Biochemist: The target is the hydrogenase maturation factor HypA from Ignavibacteriota: MHELSVAQSIVEIIQQHVPRSEWERVAAVRLKIGAIAGVVPESLEFSFQAITAESTMSHARLEIESIPFRIHCHTCLTTAENEIGVAQCSSCGSTDTNIISGSELDVSEIEIADPEAVRP

The starting nanobody, numbered sequentially along its chain, is: QVQLVESGGGLVRTGGSLRLSCAASGSLTSSVLTKWYRQAPGLQREWIATIGSAGETLYASSVEGRFTGSRENEETVYLYLNNLEPEDTAVYYCEVRDIKRKEVYWGQGTQVTVSS

Predicted complex (target, then binder):
Amino acid sequence: MHELSVAQSIVEIIQQHVPRSEWERVAAVRLKIGAIAGVVPESLEFSFQAITAESTMSHARLEIESIPFRIHCHTCLTTAENEIGVAQCSSCGSTDTNIISGSELDVSEIEIADPEAVRP
Amino acid sequence: QVQLVESGGGLVRTGGSLRLSCAASGSLTSSVLTKWYRQAPGLQREWIATIGSAGETLYASSVEGRFTGSRENEETVYLYLNNLEPEDTAVYYCEVRDIKRKEVYWGQGTQVTVSS
């Protein structure tokens, strides 16, 4: 259910940025999805397919970049990937940290292509 | 070096059934999406089914109720074709997308011929 809502939002973003006459030429939608965004990439792919399969966007593919959960420790002055959702520094135990990455849920690029149907 | 092999096609009479399989020759990740397509001579390739990594299924309206997909594991899926009609005659292809590897694989196809 959550992934279906996200997939619908992606379709809406495409519709806001791409003229309707070009929807069938959308080849790829590039996403950044963080480790703590609460989105399972393969479920999102399936949900996107379910929305677009028999529509003018049927050629569009999601290209998902997974972004790791990383924190910066202000005591150690280090940045490192950490256990999902754990903001305590694994090196020194300090809680004086910032989350640097892992919450992303962004459309970064929409690729439009000329029709070229070559499949072996 | 993953290769897909479709199998199970053949000649069948109207109203008959077939089971197609799509099997990968190597290991895939757990993040896979399998699609079935078919292409009749002189026609555009038609999407007919999608099978998710957890066995979720989605069908084109042209085959819903007659075709059933299932997933054995990451490497193997089946497509059960029931109540076949001459218009179902085509080469059937599977496509597997390994989302984590960002790879797409295609099979060579298996012929299904439905006679009246």
């Amino acid at each position: 259910m959550h992934e279906l809502s996200v997939a619908q939002s992606i379709v809406e973003i495409i519709q806001q940025h791409v003229p309707r006459s070009e929807w069938e030429r959308v080849a790829a939608v590039r996403l950044k999805i963080g480790a703590i965004a609460g989105v399972v990439p393969e479920s999102l792919e399936f949900s996107f397919q379910a929305i677009t399969a028999e529509s003018t966007m049927s050629h569009a593919r999601l290209e998902i970049e997974s972004i790791p959960f990383r924190i910066h420790c202000h005591t150690c002055l280090t940045t490192a990937e950490n256990e999902i959702g754990v903001a305590q520094c694994s090196s020194c135990g300090s809680t004086d940290t910032n989350i640097i990455s892992g919450s992303e849920l962004d459309v970064s690029e929409i690729e439009i292509a000329d029709p070229e149907a070559v499949r072996p | 070096q993953v290769q897909l092999v479709e199998s199970g096609g053949g000649l069948v009479r109207t109203g008959g059934s077939l089971r197609l399989s799509c099997a990968a020759s190597g290991s895939l990740t757990s993040s896979v999406l399998t699609k079935w397509y078919r292409q009749a001579p002189g026609l555009q390739r038609e999407w007919i089914a999608t099978i998710g990594s957890a066995g979720e299924t989605l069908y084109a309206s042209s085959v819903e109720g007659r075709f059933t997909g299932s997933r054995e594991n990451e490497e193997t899926v089946y497509l059960y074709l029931n109540n076949l009609e001459p218009e179902d005659t085509a080469v059937y292809y599977c496509e597997v997308r390994d989302i984590k590897r960002k790879e797409v694989y295609w099979g060579q196809g298996t012929q299904v011929t439905v006679s009246s």

Structural biologist: Every structure and binding outcome here is predicted from a modeled interface, not measured.

Biochemist: What does R97W do in the binder's CDR3?

Structural biologist: It ranks far better and becomes the baseline. Arg97 forms a salt bridge with target Glu45 and a hydrogen bond to the Leu62 backbone, but sits near HypA's Arg61. Trp97 hydrogen-bonds to Glu45 and lies against Glu45, Arg61 and Glu63, probably trading charge repulsion for broad contact.

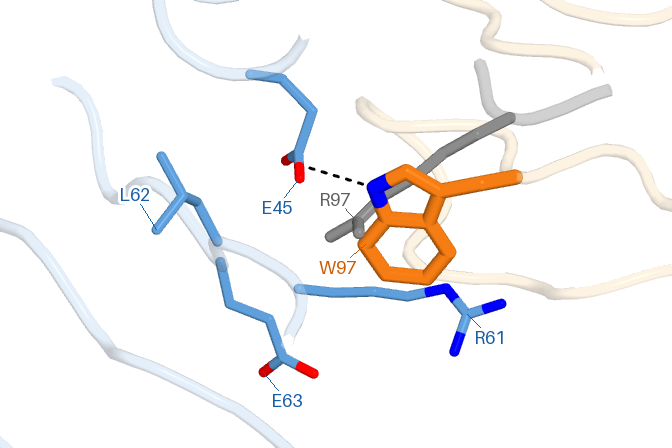
R97W beside target Glu45, Arg61 and Glu63, with the old side chain gray, the new orange and target residues blue. The close-ups each come from a single predicted structure, whose polar contacts are dashed; the discussion ignores those that don't recur across predictions.

Biochemist: And T50H, in CDR2?

Structural biologist: That mutant underperforms badly in silico. Thr50 rests against target Phe46, and with histidine no reliable complex emerges. The ring may be too bulky there.

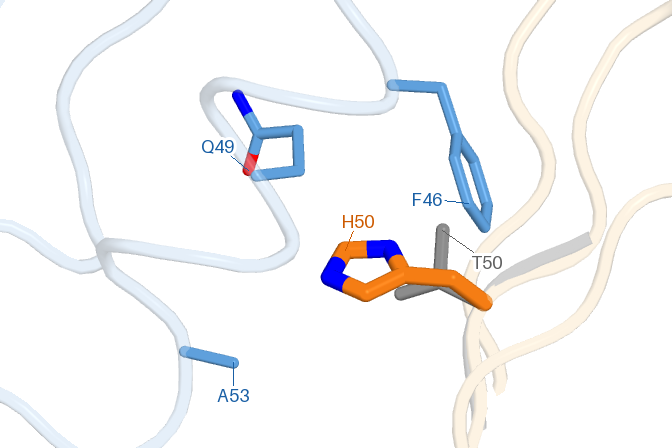
T50H overlaid on the baseline pose, near target Phe46 and Gln49.

Biochemist: How about G52Y+V104Y?

Structural biologist: It ranks far worse. In the baseline, Gly52 grazes target Phe46 and Val104 meets target Arg61. The mutant cannot be placed with confidence, and either tyrosine could be responsible.

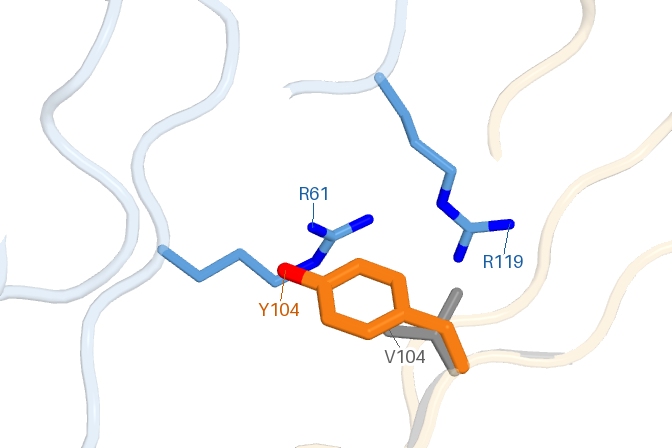
V104Y overlaid on the baseline pose, near target Arg61 and Arg119.

Biochemist: What happens with L33G+I99L?

Structural biologist: It is expected to be a much weaker binder. Leu33 touches HypA's Glu45 and Gln49, and Ile99 its Glu42 and Glu45. Removing one side chain and reshaping the other may loosen that patch, but the mutant's placement is uncertain.

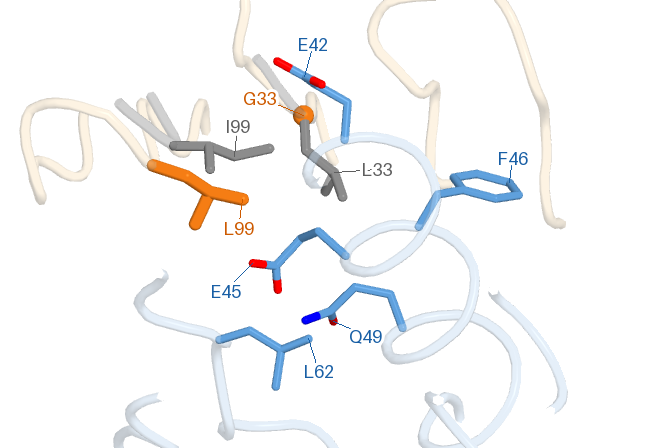
L33G+I99L overlaid on the baseline pose, near target Glu42, Glu45 and Gln49.

Biochemist: And A54Y, in CDR2?

Structural biologist: It outperforms the baseline in silico and is carried forward. Ala54 has no consistent contact, whereas Tyr54 reaches target Val40 and Glu42 and hydrogen-bonds to the glutamate. A ring with a hydroxyl seems to suit this partly nonpolar, partly acidic spot.

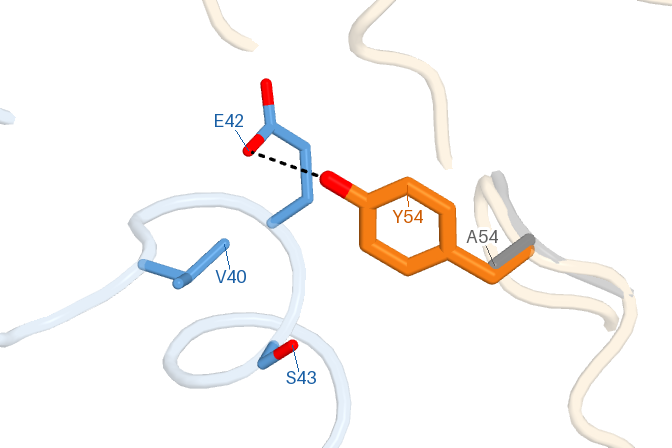
A54Y with target Val40, Glu42 and Ser43.

Biochemist: What about S31H, in CDR1?

Structural biologist: It ranks worse. His31 touches target Pro41 and Glu42 but lacks serine's hydrogen bond to Glu42. The binder also loses Trp97's hydrogen bond to Glu45 and Glu95's salt bridge to Arg61, which new backbone bonds elsewhere apparently fail to offset.

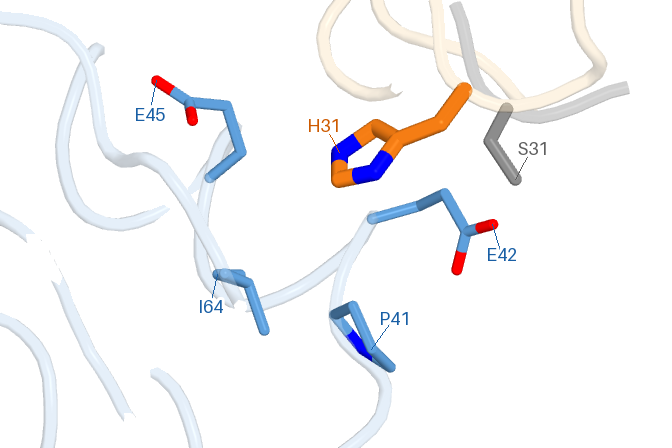
S31H with target Pro41 and Glu42.

Biochemist: How does W97R fare?

Structural biologist: The reversal ranks far worse. Arginine regains its salt bridge to target Glu45, but again sits near the positive Arg61 and gives up the Glu63 contact. Binder Lys102 also loses its hold on Glu63 and the Ile64 backbone.

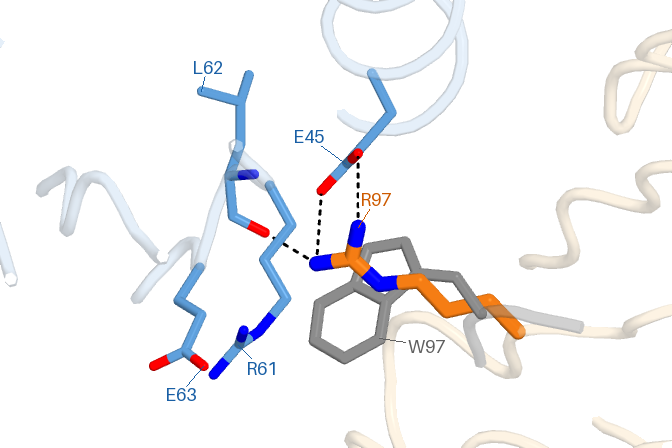
W97R with target Glu45, Arg61, Leu62 and Glu63.

Biochemist: And L33D+Y54R?

Structural biologist: Much weaker binding is expected, with no dependable pose. Aspartate would put negative charge where Leu33 meets target Glu45, while arginine replaces the ring lying on target Val40 and Glu42. Either could hurt.

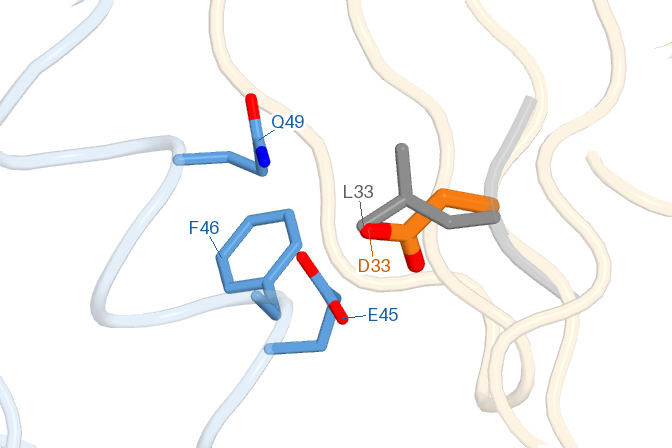
L33D overlaid on the baseline pose, near target Glu45, Phe46 and Gln49.

Biochemist: What does K35P+E56L do?

Structural biologist: It underperforms heavily in silico and yields no trustworthy complex. Lys35 hydrogen-bonds to target Gln49, and Glu56 leans on target Phe46. Proline cannot make that bond and may distort the backbone, though the leucine could contribute too.

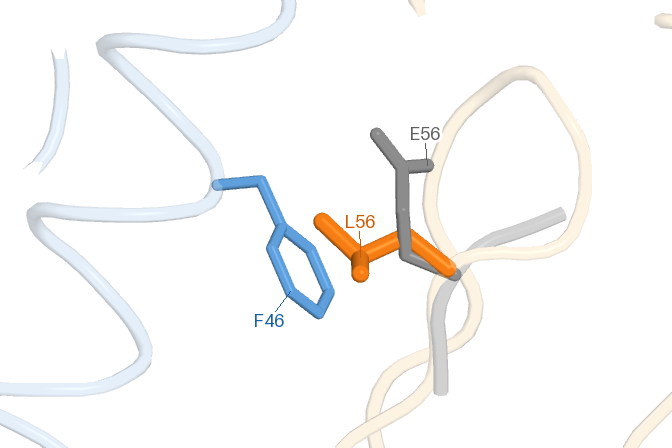
E56L overlaid on the baseline pose, near target Phe46.

Biochemist: How about S53F, in CDR2?

Structural biologist: This ranks far worse. Both residues touch target Glu42, but with phenylalanine the binder loses hydrogen bonds from Tyr54 to Glu42 and from Lys102 to the Ile64 backbone. The added bulk may shift the fit.

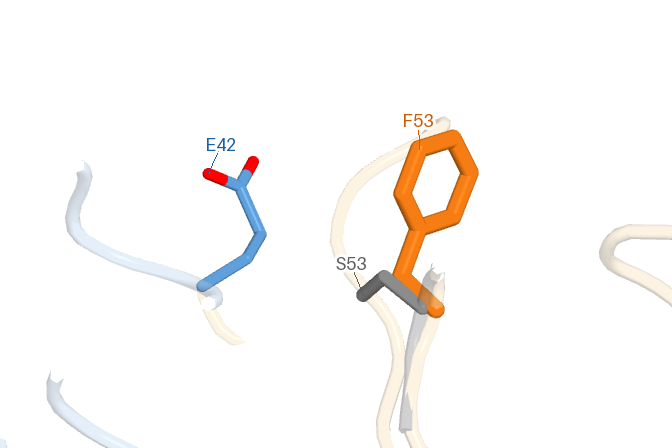
S53F with target Glu42.

Biochemist: And G52F alone?

Structural biologist: It also ranks far worse, without a convincing pose. Gly52 only brushes target Phe46, and both mutants with a ring here fare badly, suggesting there is little room.

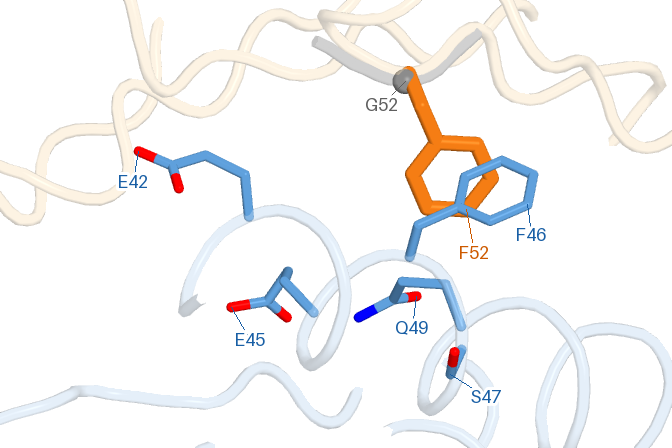
G52F overlaid on the baseline pose, near target Glu42, Glu45 and Phe46.

Biochemist: What happens with T29S+V104L?

Structural biologist: It is expected to be a stronger binder, and both edits join the baseline. Position 29 makes no lasting contact either way, and Leu104 touches target Arg61 less than valine does. Binder Thr50 gains contact with Gln49, while Leu33 and Trp97 stop packing against Glu45. These shifts don't clearly explain the gain, and neither edit can be credited alone.

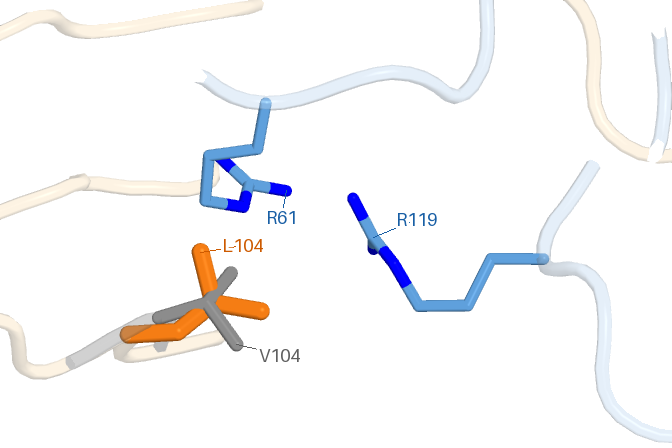
V104L with target Arg61 and Arg119.

Biochemist: And K100H, in CDR3?

Structural biologist: It ranks about the same, so the baseline keeps lysine. Lys100 just skims target Glu42 and histidine finds no regular partner, so this position seems to contribute little.

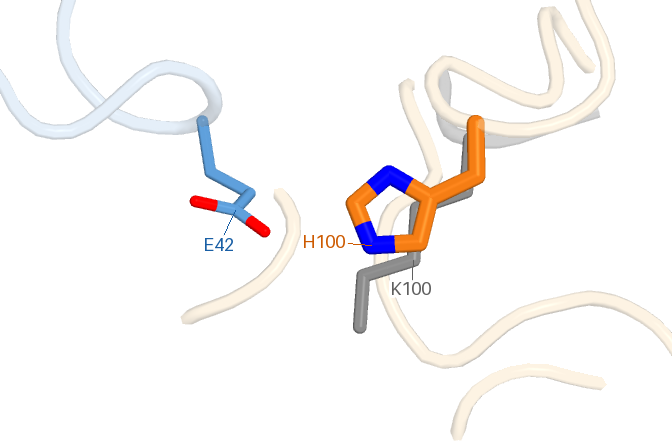
K100H with target Glu42.

Biochemist: What about L33Y+K100S?

Structural biologist: The pair underperforms in silico. Leu33 now rests on target Phe46; tyrosine instead meets Glu45 and hydrogen-bonds to Gln49, while binder Thr50 loses its Gln49 contact. Ser100 has no stable contact. The new bond may not repay the lost packing, though the edits aren't separated.

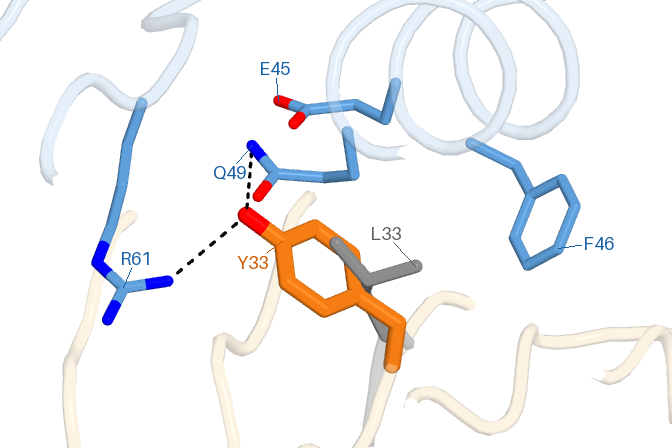
L33Y with target Glu45, Phe46 and Gln49.

Biochemist: How does Y54M fare?

Structural biologist: It is expected to be a weaker binder. Methionine merely grazes target Ser43, giving up tyrosine's packing against Val40 and Glu42 and its hydrogen bond. A flexible nonpolar chain seems a poor substitute.

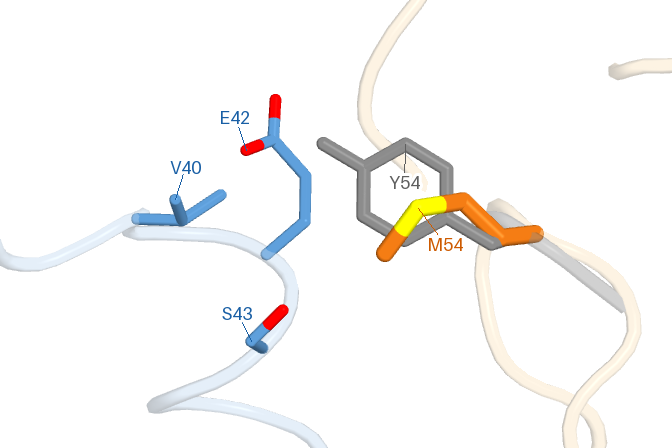
Y54M with target Val40, Glu42 and Ser43.

Biochemist: And S31D+L33V?

Structural biologist: That ranks far worse. Asp31 loses serine's hydrogen bond to target Glu42, and Val33 touches Glu45 instead of Phe46. Binder Tyr54 also loses its bond to Glu42, and binder Glu56 ends up near that same acid. Repulsion is plausible, but valine may share the blame.

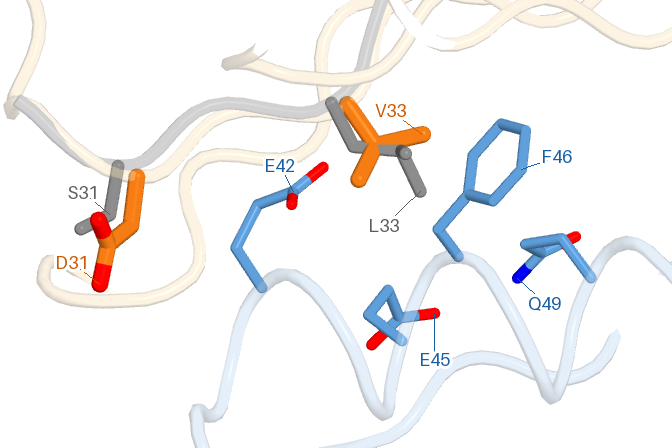
S31D+L33V with target Glu42, Glu45 and Phe46.

Biochemist: What does W97D do?

Structural biologist: It underperforms by a wide margin in silico, with no reliable placement. Aspartate removes the ring covering target Arg61 and Glu63 and the hydrogen-bond donor for Glu45, and both glutamates probably repel it.

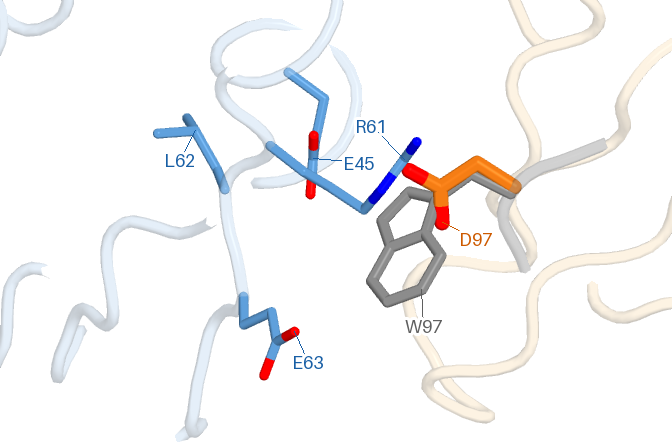
W97D overlaid on the baseline pose, near target Glu45, Arg61 and Glu63.

Biochemist: How about E56R+L104A?

Structural biologist: Much weaker binding is predicted. Position 56 still lies against target Phe46, and 104 still brushes target Arg61. However, binder Tyr54 loses its hydrogen bond to Glu42 and binder Leu58 leaves Phe46, so the harm may be indirect.

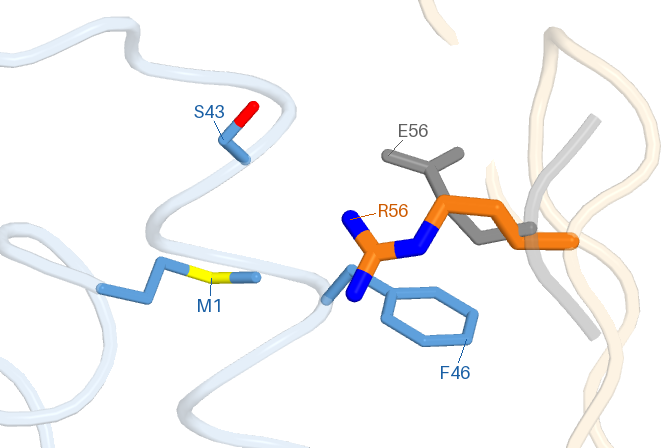
E56R with target Met1, Ser43 and Phe46.

Biochemist: And Y54K+I99Y?

Structural biologist: It ranks far worse, and its pose is uncertain. Lysine removes the ring on target Val40 and Glu42, while tyrosine may crowd the spot where Ile99 meets target Glu42 and Glu45. Their effects can't be separated.

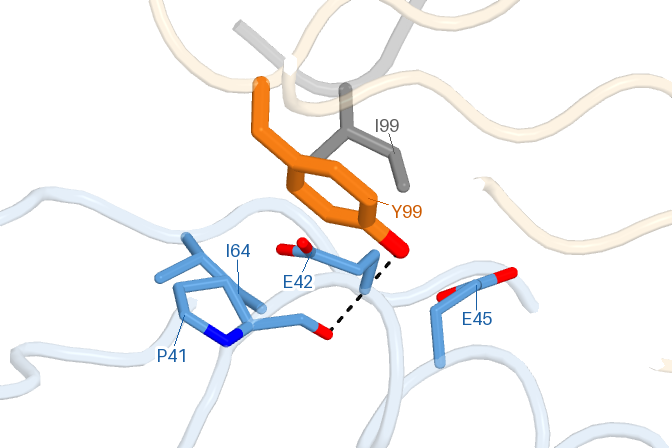
I99Y with target Pro41, Glu42, Glu45 and Ile64.

Biochemist: Which design is best overall?

Structural biologist: T29S+A54Y+R97W+V104L, which ranks far better than the start and has a confidently predicted interface: QVQLVESGGGLVRTGGSLRLSCAASGSLSSSVLTKWYRQAPGLQREWIATIGSYGETLYASSVEGRFTGSRENEETVYLYLNNLEPEDTAVYYCEVWDIKRKELYWGQGTQVTVSS

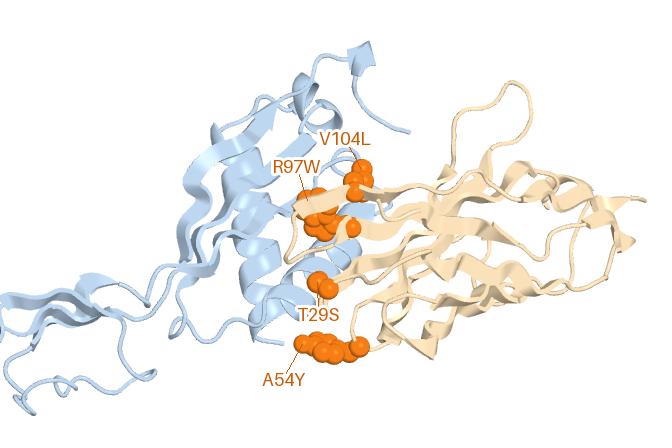
The final complex, with HypA pale blue, the binder pale orange and side chains that differ from the start as orange spheres.

Biochemist: So what does HypA want from a binder?

Structural biologist: The predictions favor uncharged aromatics that both pack and hydrogen-bond at two positions: Trp97 against target Glu45, Arg61 and Glu63, and Tyr54 against target Val40 and Glu42. They also favor a small donor, Ser31, for Glu42. Binder Leu33, Thr50, Glu56 and Leu58 surround target Phe46, Lys35 bonds to target Gln49, and Ile99 supplies aliphatic contact with target Glu42 and Glu45, though several of these never change alone, or at all.

They disfavor rings at binder positions 31, 50, 52 and 53, and either charge at 97. Mutants with aspartate at 31 or 33, or a positive charge at 54 or 56, also rank poorly, though each carries a second edit. On this glutamate-rich surface, the predictions favor close fit and neutral hydrogen bonds over simply adding opposite charge.